Side-chain changes in a nanobody designed against a Clostridium helix-turn-helix protein

The target, a helix-turn-helix type 11 domain-containing protein (possibly a single domain of it): MVYINSRCKKILEMLLNAEYYTSLKQITEELGVSKRSIYYDICKLNEWLTYYNVSELEIIRGKGIIISKKDKQKINMIVY

The starting nanobody (VHH): EVQLVESGGGLVQAGGSLRLSCVASGITLRGRTMAWYRQPPGNERDWVATILPDGTRYADSVKGRFTVSRDNAKNTLYLQMNSLEPEDTATYYCWDLKTEIWGQGTLVTVSS

The site centers on target Tyr51 and Tyr52 at the end of a helix, the loop residue Asn53 just after them, and a later helix carrying Lys70, Lys74, Met77 and Ile78. The target's N-terminus lies alongside. The nanobody's CDR1 and CDR2 meet the tyrosine patch, while CDR3 reaches from Asn53 to the lysines and Met77.

Nothing here has been measured: the structures and the effects on binding all come from computer prediction. Numbering runs sequentially along each chain and follows no antibody scheme. Every change is in the binder, and each design is compared with the template, meaning the best design up to that point.

1. The change p.Thr33Leu, in CDR1, is predicted to be strongly deleterious. In the template, Thr33 hydrogen-bonds to the backbone of target Tyr52 and engages target Asn53 through both side chain and backbone. Leucine is bulkier and has no hydroxyl, so it probably suits this polar spot poorly. The model cannot place the variant with confidence.

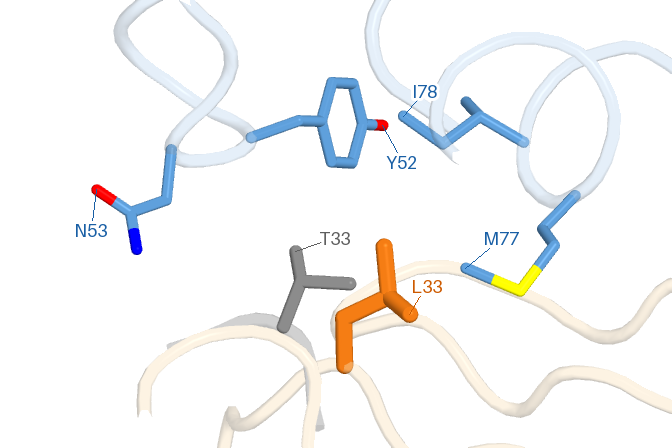
Binder p.Thr33Leu near target Tyr52, Asn53, Met77 and Ile78, with the old side chain in gray, the new one in orange and target residues in blue. Here and below, any dashes link polar atoms that lie close in one sampled model; a bond that most other predictions lack is treated as absent in the text.

2. With p.Arg32Ile, also in CDR1, the design ranks lower. Arg32 only grazes target Asn53, yet the isoleucine variant has no reliable docking position. So slight a contact does not explain the result, although a branched hydrophobic residue might disturb the loop that presents Thr33.

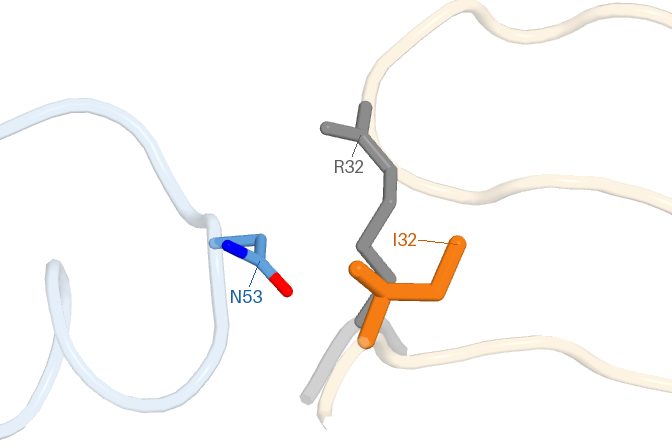
Binder p.Arg32Ile beside target Asn53.

3. The calculation heavily disfavors p.Pro53Trp in CDR2. Binder Pro53 rests against target Tyr51 and Tyr52, a common pairing of a proline ring with aromatic side chains. Tryptophan needs much more room and releases proline's constraint on the backbone. Either could be why no trustworthy complex emerges.

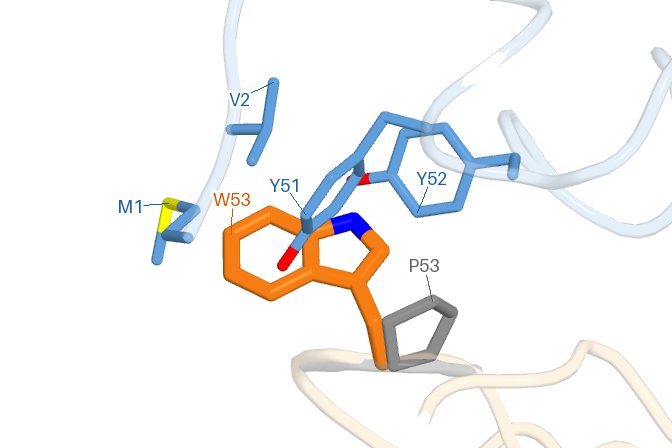
Binder p.Pro53Trp laid onto the template's pose, with target Met1, Val2, Tyr51 and Tyr52.

4. For p.Asp54Lys, in CDR2, the predicted effect is large and negative. Asp54 lies against target Met1, Tyr51 and Tyr52, and hydrogen-bonds to Tyr52 and the backbone of Val2. Lysine replaces a short, negative hydrogen-bond acceptor with a long, positive donor, which is unlikely to serve the same partners. Its placement on the target is uncertain.

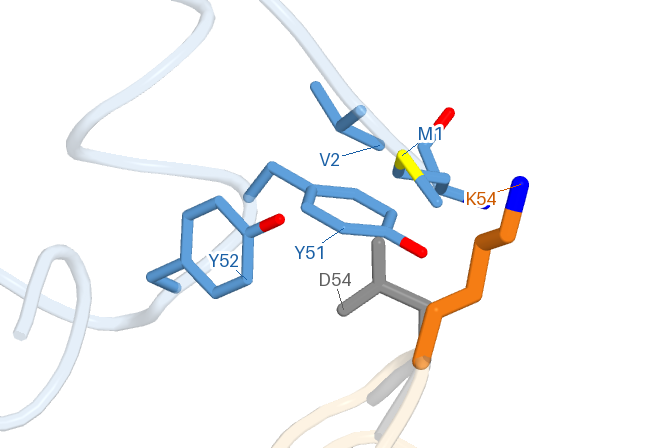
Binder p.Asp54Lys laid onto the template's pose, with target Met1, Val2, Tyr51 and Tyr52.

5. The change p.Pro53Ile is predicted to diminish binding sharply. Where proline sits against target Tyr51 and Tyr52, isoleucine yields no dependable binding mode. It is hydrophobic and much smaller than tryptophan, so the ring's shape or its hold on the CDR2 backbone seems to matter more than a nonpolar surface alone.

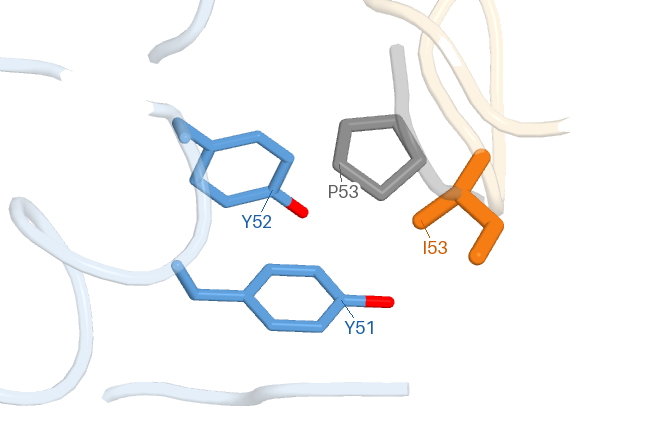
Binder p.Pro53Ile next to target Tyr51 and Tyr52.

6. In CDR3, p.Lys98Arg is disfavored by the calculation. Lys98 leans on target Asn53, whereas arginine only just reaches it. The positive charge is conserved, so the broad, flat guanidinium group may simply fit less well than lysine's slender tip.

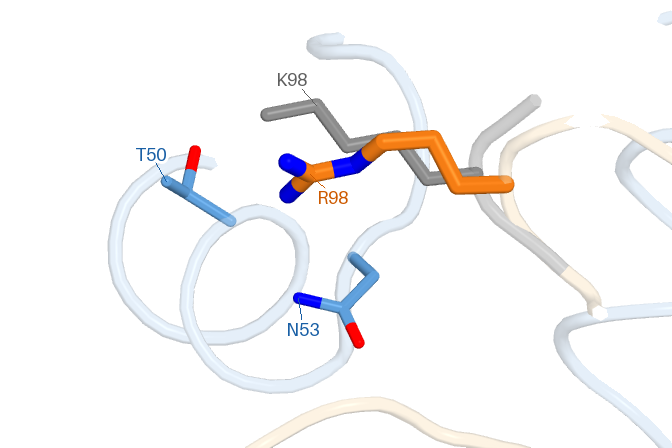
Binder p.Lys98Arg with target Thr50 and Asn53.

7. The change p.Thr33Ser is predicted to be beneficial. Serine keeps threonine's hydrogen bonds to target Asn53 and the Tyr52 backbone, and it also packs against Asn53. Dropping the methyl group while keeping the hydroxyl probably lets CDR1 settle closer. This design becomes the template.

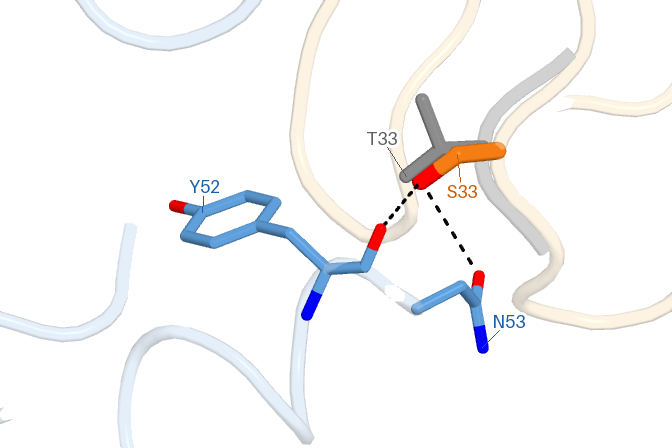
Binder p.Thr33Ser with target Tyr52 and Asn53.

8. A design with p.Asp54Asn ranks lower. In the current template, Asp54 hydrogen-bonds to the backbone of target Met1 and Val2. Asparagine holds on to target Tyr52 but gives up those bonds and the packing on Met1 and Tyr51. Binder Ser33 and Leu97 also stop packing on Asn53, while Arg57 picks up target Tyr80. Since the two side chains are nearly the same shape, the carboxylate's charge and acceptor oxygens are the likely difference.

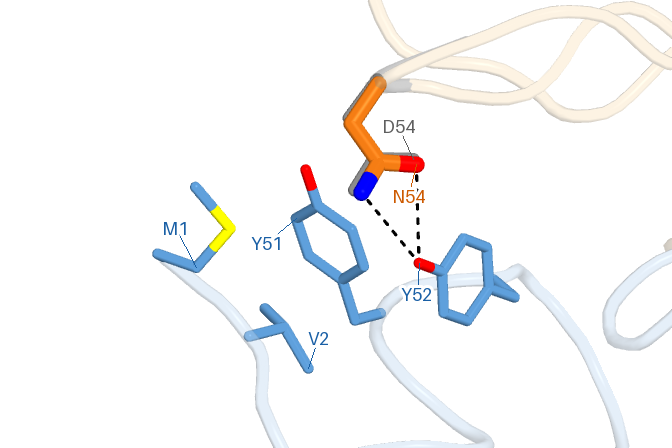
Binder p.Asp54Asn among target Met1, Val2, Tyr51 and Tyr52.

9. The predicted effect of p.Ser33Pro is strongly negative. Ser33 uses its hydroxyl and its backbone to bond with the target's Tyr52–Asn53 segment. Proline has neither a hydroxyl nor a backbone NH, and it restricts the loop's geometry. That may be why the model settles on no convincing arrangement.

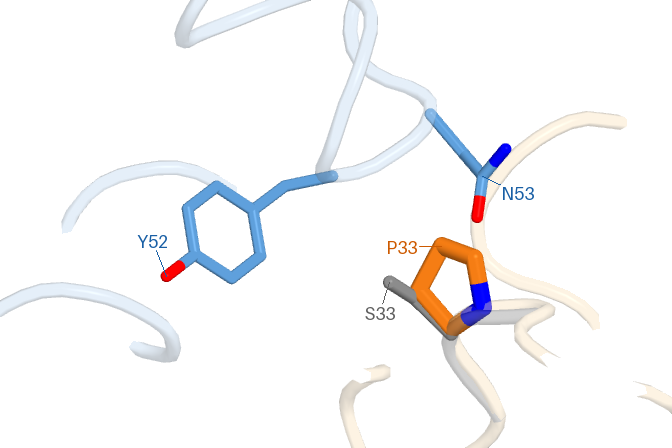
Binder p.Ser33Pro laid onto the template's pose, with target Tyr52 and Asn53.

10. At the start of CDR2, p.Thr50Val is predicted to boost binding. In the template, binder Thr50 now hardly meets target Met77, but valine packs against it. A methyl in place of the hydroxyl should suit methionine's nonpolar side chain without adding much volume. Framework Trp47 gains packing on target Tyr80, framework Asp60 gains a hydrogen bond to it, and Trp95 reaches target Lys70, although Leu97 loses its contact with Asn53. Val50 joins Ser33 in the template.

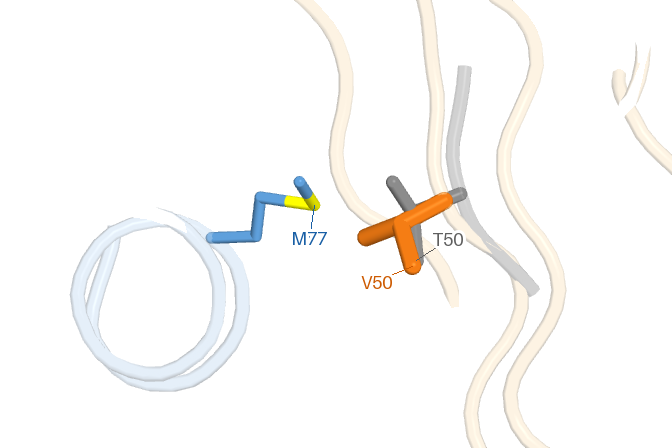
Binder p.Thr50Val beside target Met77.

11. With p.Pro53Val, the design ranks much lower. Valine still packs on target Tyr51 and Tyr52, as proline does, and the damage appears next door. Binder Ser33 loses its bond to the Tyr52 backbone, along with its own backbone bond and packing to Asn53. This suggests that proline helps position the nanobody so that CDR1 can engage.

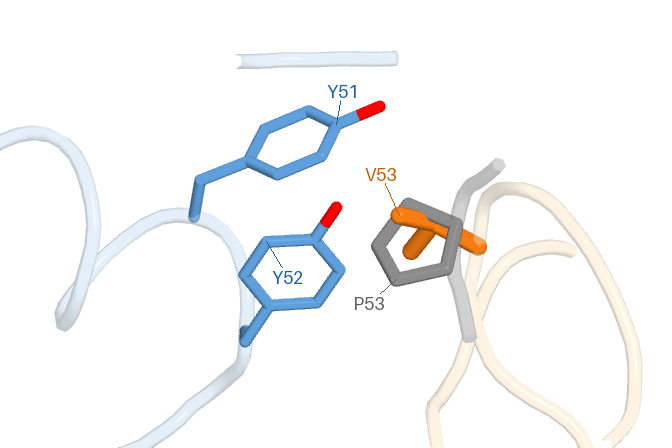
Binder p.Pro53Val against target Tyr51 and Tyr52.

12. The calculation favors p.Tyr58His, toward the end of CDR2. Both tyrosine and histidine merely brush target Tyr80, and the only new contact is binder Asp54 packing on target Tyr51 again. The smaller ring may allow a subtle adjustment of CDR2, but the contacts give no clear explanation. His58 is carried forward with Ser33 and Val50.

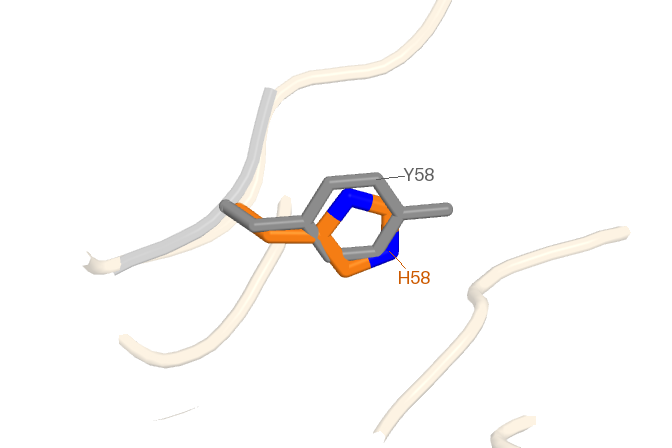
Binder p.Tyr58His, with no target residue close enough to be drawn.

13. The change p.Ser33Ala is predicted to be highly deleterious. Alanine retains the backbone hydrogen bond and the packing to target Asn53, but loses serine's side-chain bonds to Asn53 and the Tyr52 backbone. Only the hydroxyl has been removed, which makes this good evidence that being small is not enough here.

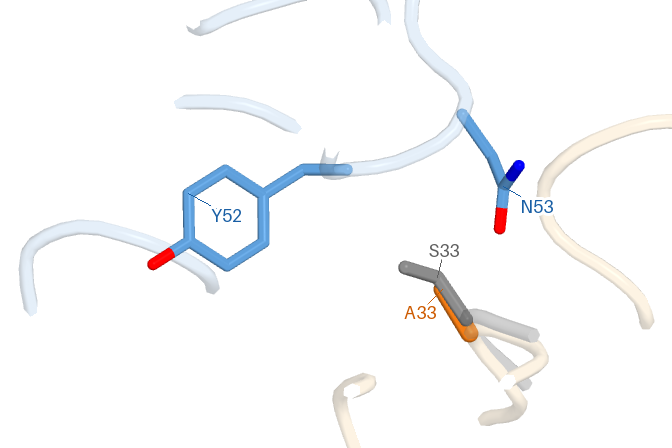
Binder p.Ser33Ala with target Tyr52 and Asn53.

14. On the current template, p.Lys98Arg again has a negative predicted effect. This time arginine packs on target Asn53 just as lysine does, and the only loss is between binder Ala35 and target Met77. Weaker contact with Asn53 therefore cannot account for both results. Lysine is preferred in both backgrounds, for reasons the contacts leave unclear.

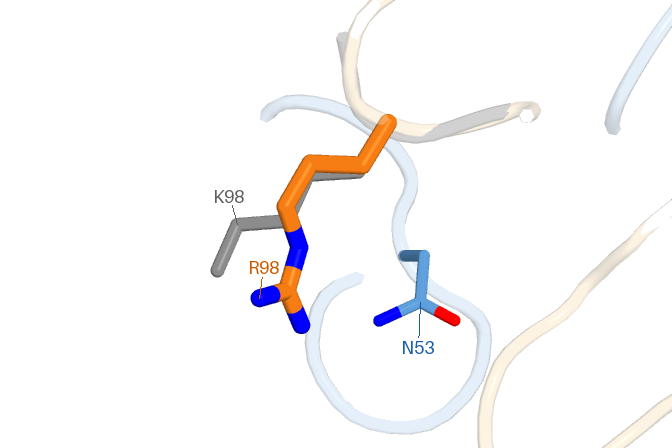
Binder p.Lys98Arg beside target Asn53.

15. The change p.Val50Ile is strongly disfavored. Isoleucine still packs on target Met77, but binder Ala35 loses that residue, and Trp47 and Asp60 both let go of target Tyr80. New packing of Arg57 on target Ile78 does not compensate. The extra carbon apparently overfills the space and props the framework away from the target.

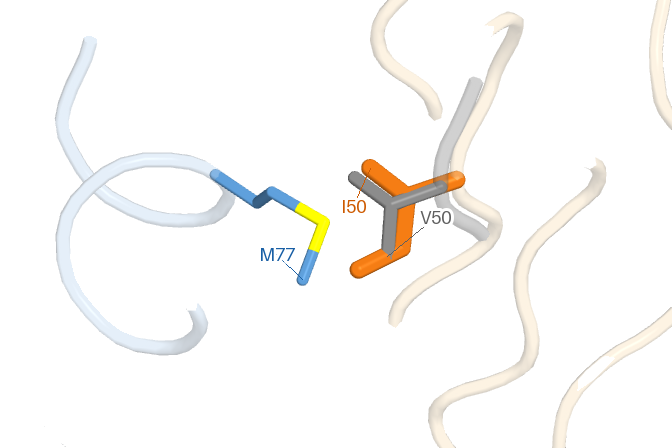
Binder p.Val50Ile beside target Met77.

16. A design carrying p.Pro53Arg ranks lower. Arginine packs on target Tyr51 but not Tyr52, and binder Asp54 loses Tyr51 while Arg57 gains target Tyr80. The drop is milder than with tryptophan, isoleucine or valine, perhaps because a flexible chain can bend out of the way. Even so, it does not reproduce proline's fit across the tyrosine pair.

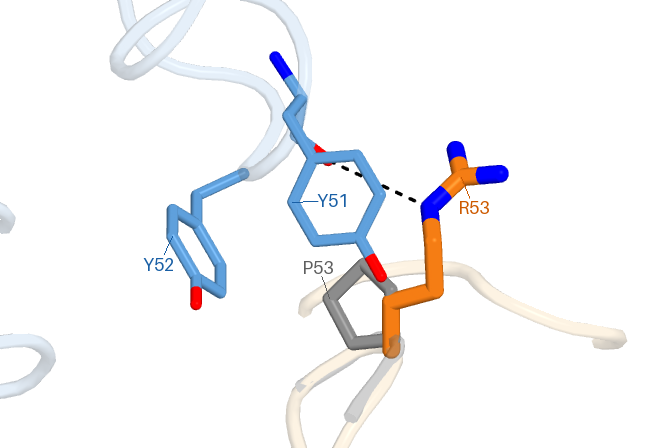
Binder p.Pro53Arg with target Tyr51 and Tyr52.

17. In CDR2, p.Leu52Tyr is predicted to diminish binding greatly. Leucine and tyrosine both pack on target Tyr52 and Ile78, but the surroundings rearrange. Binder Arg57 leaves the Ile78 backbone to bond with that of Asn76 and Met77, and also packs on Met77. Meanwhile Ala35 loses Met77 and Trp47 loses Tyr80. The larger ring seems to shift the interface out of register.

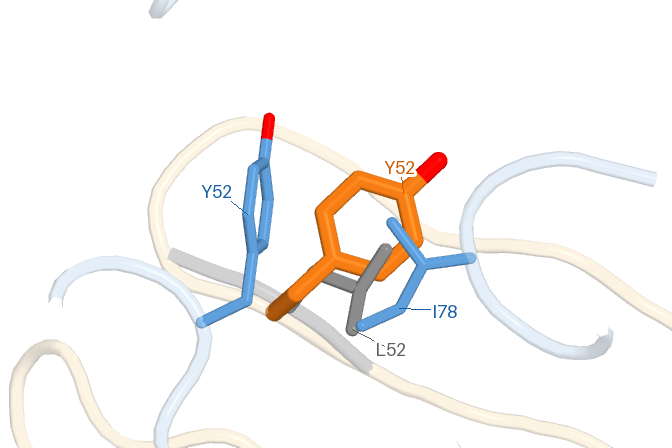
Binder p.Leu52Tyr with target Tyr52 and Ile78.

18. The design with p.Ser33Val ranks far lower. Valine packs on target Tyr52 but makes none of serine's hydrogen bonds. Binder Leu97 regains target Asn53, yet Ala35, Trp47 and Asp54 lose their packing on Met77, Tyr80 and Tyr51, respectively. The similarly shaped threonine supports the hydrogen bonds in the starting design, so the missing hydroxyl is a likelier cause than branching.

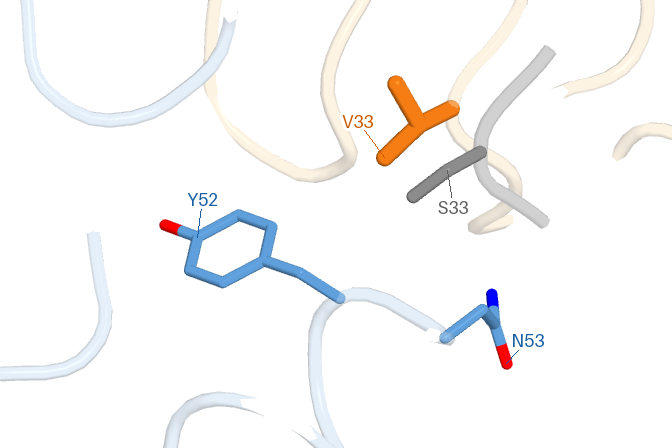
Binder p.Ser33Val with target Tyr52 and Asn53.

The best design overall is design 12, which combines p.Thr33Ser, p.Thr50Val and p.Tyr58His. It ranks far higher than the starting nanobody, and its interface is predicted with confidence.

Its sequence: EVQLVESGGGLVQAGGSLRLSCVASGITLRGRSMAWYRQPPGNERDWVAVILPDGTRHADSVKGRFTVSRDNAKNTLYLQMNSLEPEDTATYYCWDLKTEIWGQGTLVTVSS

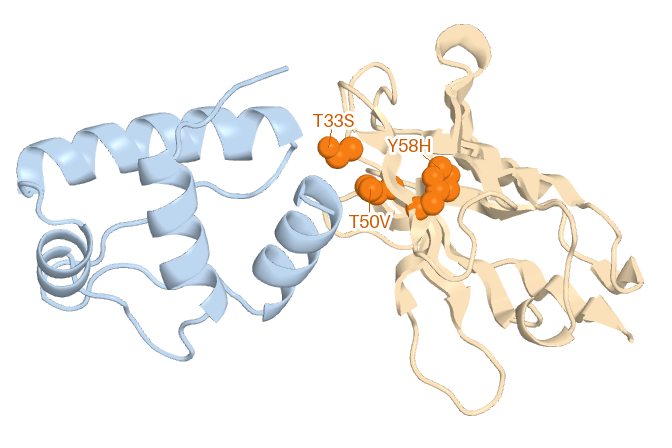
The final complex, with the target in pale blue, the binder in pale orange and the side chains that differ from the start as orange spheres.

Against this target, the predictions favor compact side chains that fit closely. Binder position 33 needs a hydroxyl for target Asn53 and the Tyr52 backbone, with serine ahead of threonine. Position 50 does best with valine against target Met77, where threonine seems too polar and isoleucine too large. The target's tyrosine pair is best served by binder Pro53 and the carboxylate of Asp54, with Leu52 bridging target Tyr52 and Ile78. Arg32, His58 and Lys98 are also preferred over the alternatives tried, though for less evident reasons.

The rest of the modelled interface comes from binder positions that were not varied. Ala35, Tyr37, Trp47, Trp95 and Leu97 surround target Met77, Trp47 and Asp60 hold Tyr80, and Arg57 bonds to the Ile78 backbone. Trp95 and Leu97 also lie along target Lys74, and Glu100 forms salt bridges with Lys70 and Lys74, despite sitting near the like-charged target Asp71.

The predictions argue against removing the hydroxyl at binder position 33, replacing the proline at 53, neutralizing or reversing the charge at 54, and going beyond valine at 50 or leucine at 52 in size. A replacement at 50, 52 or 53 can keep its own contacts and still rank much lower, so check what happens to its neighbors too.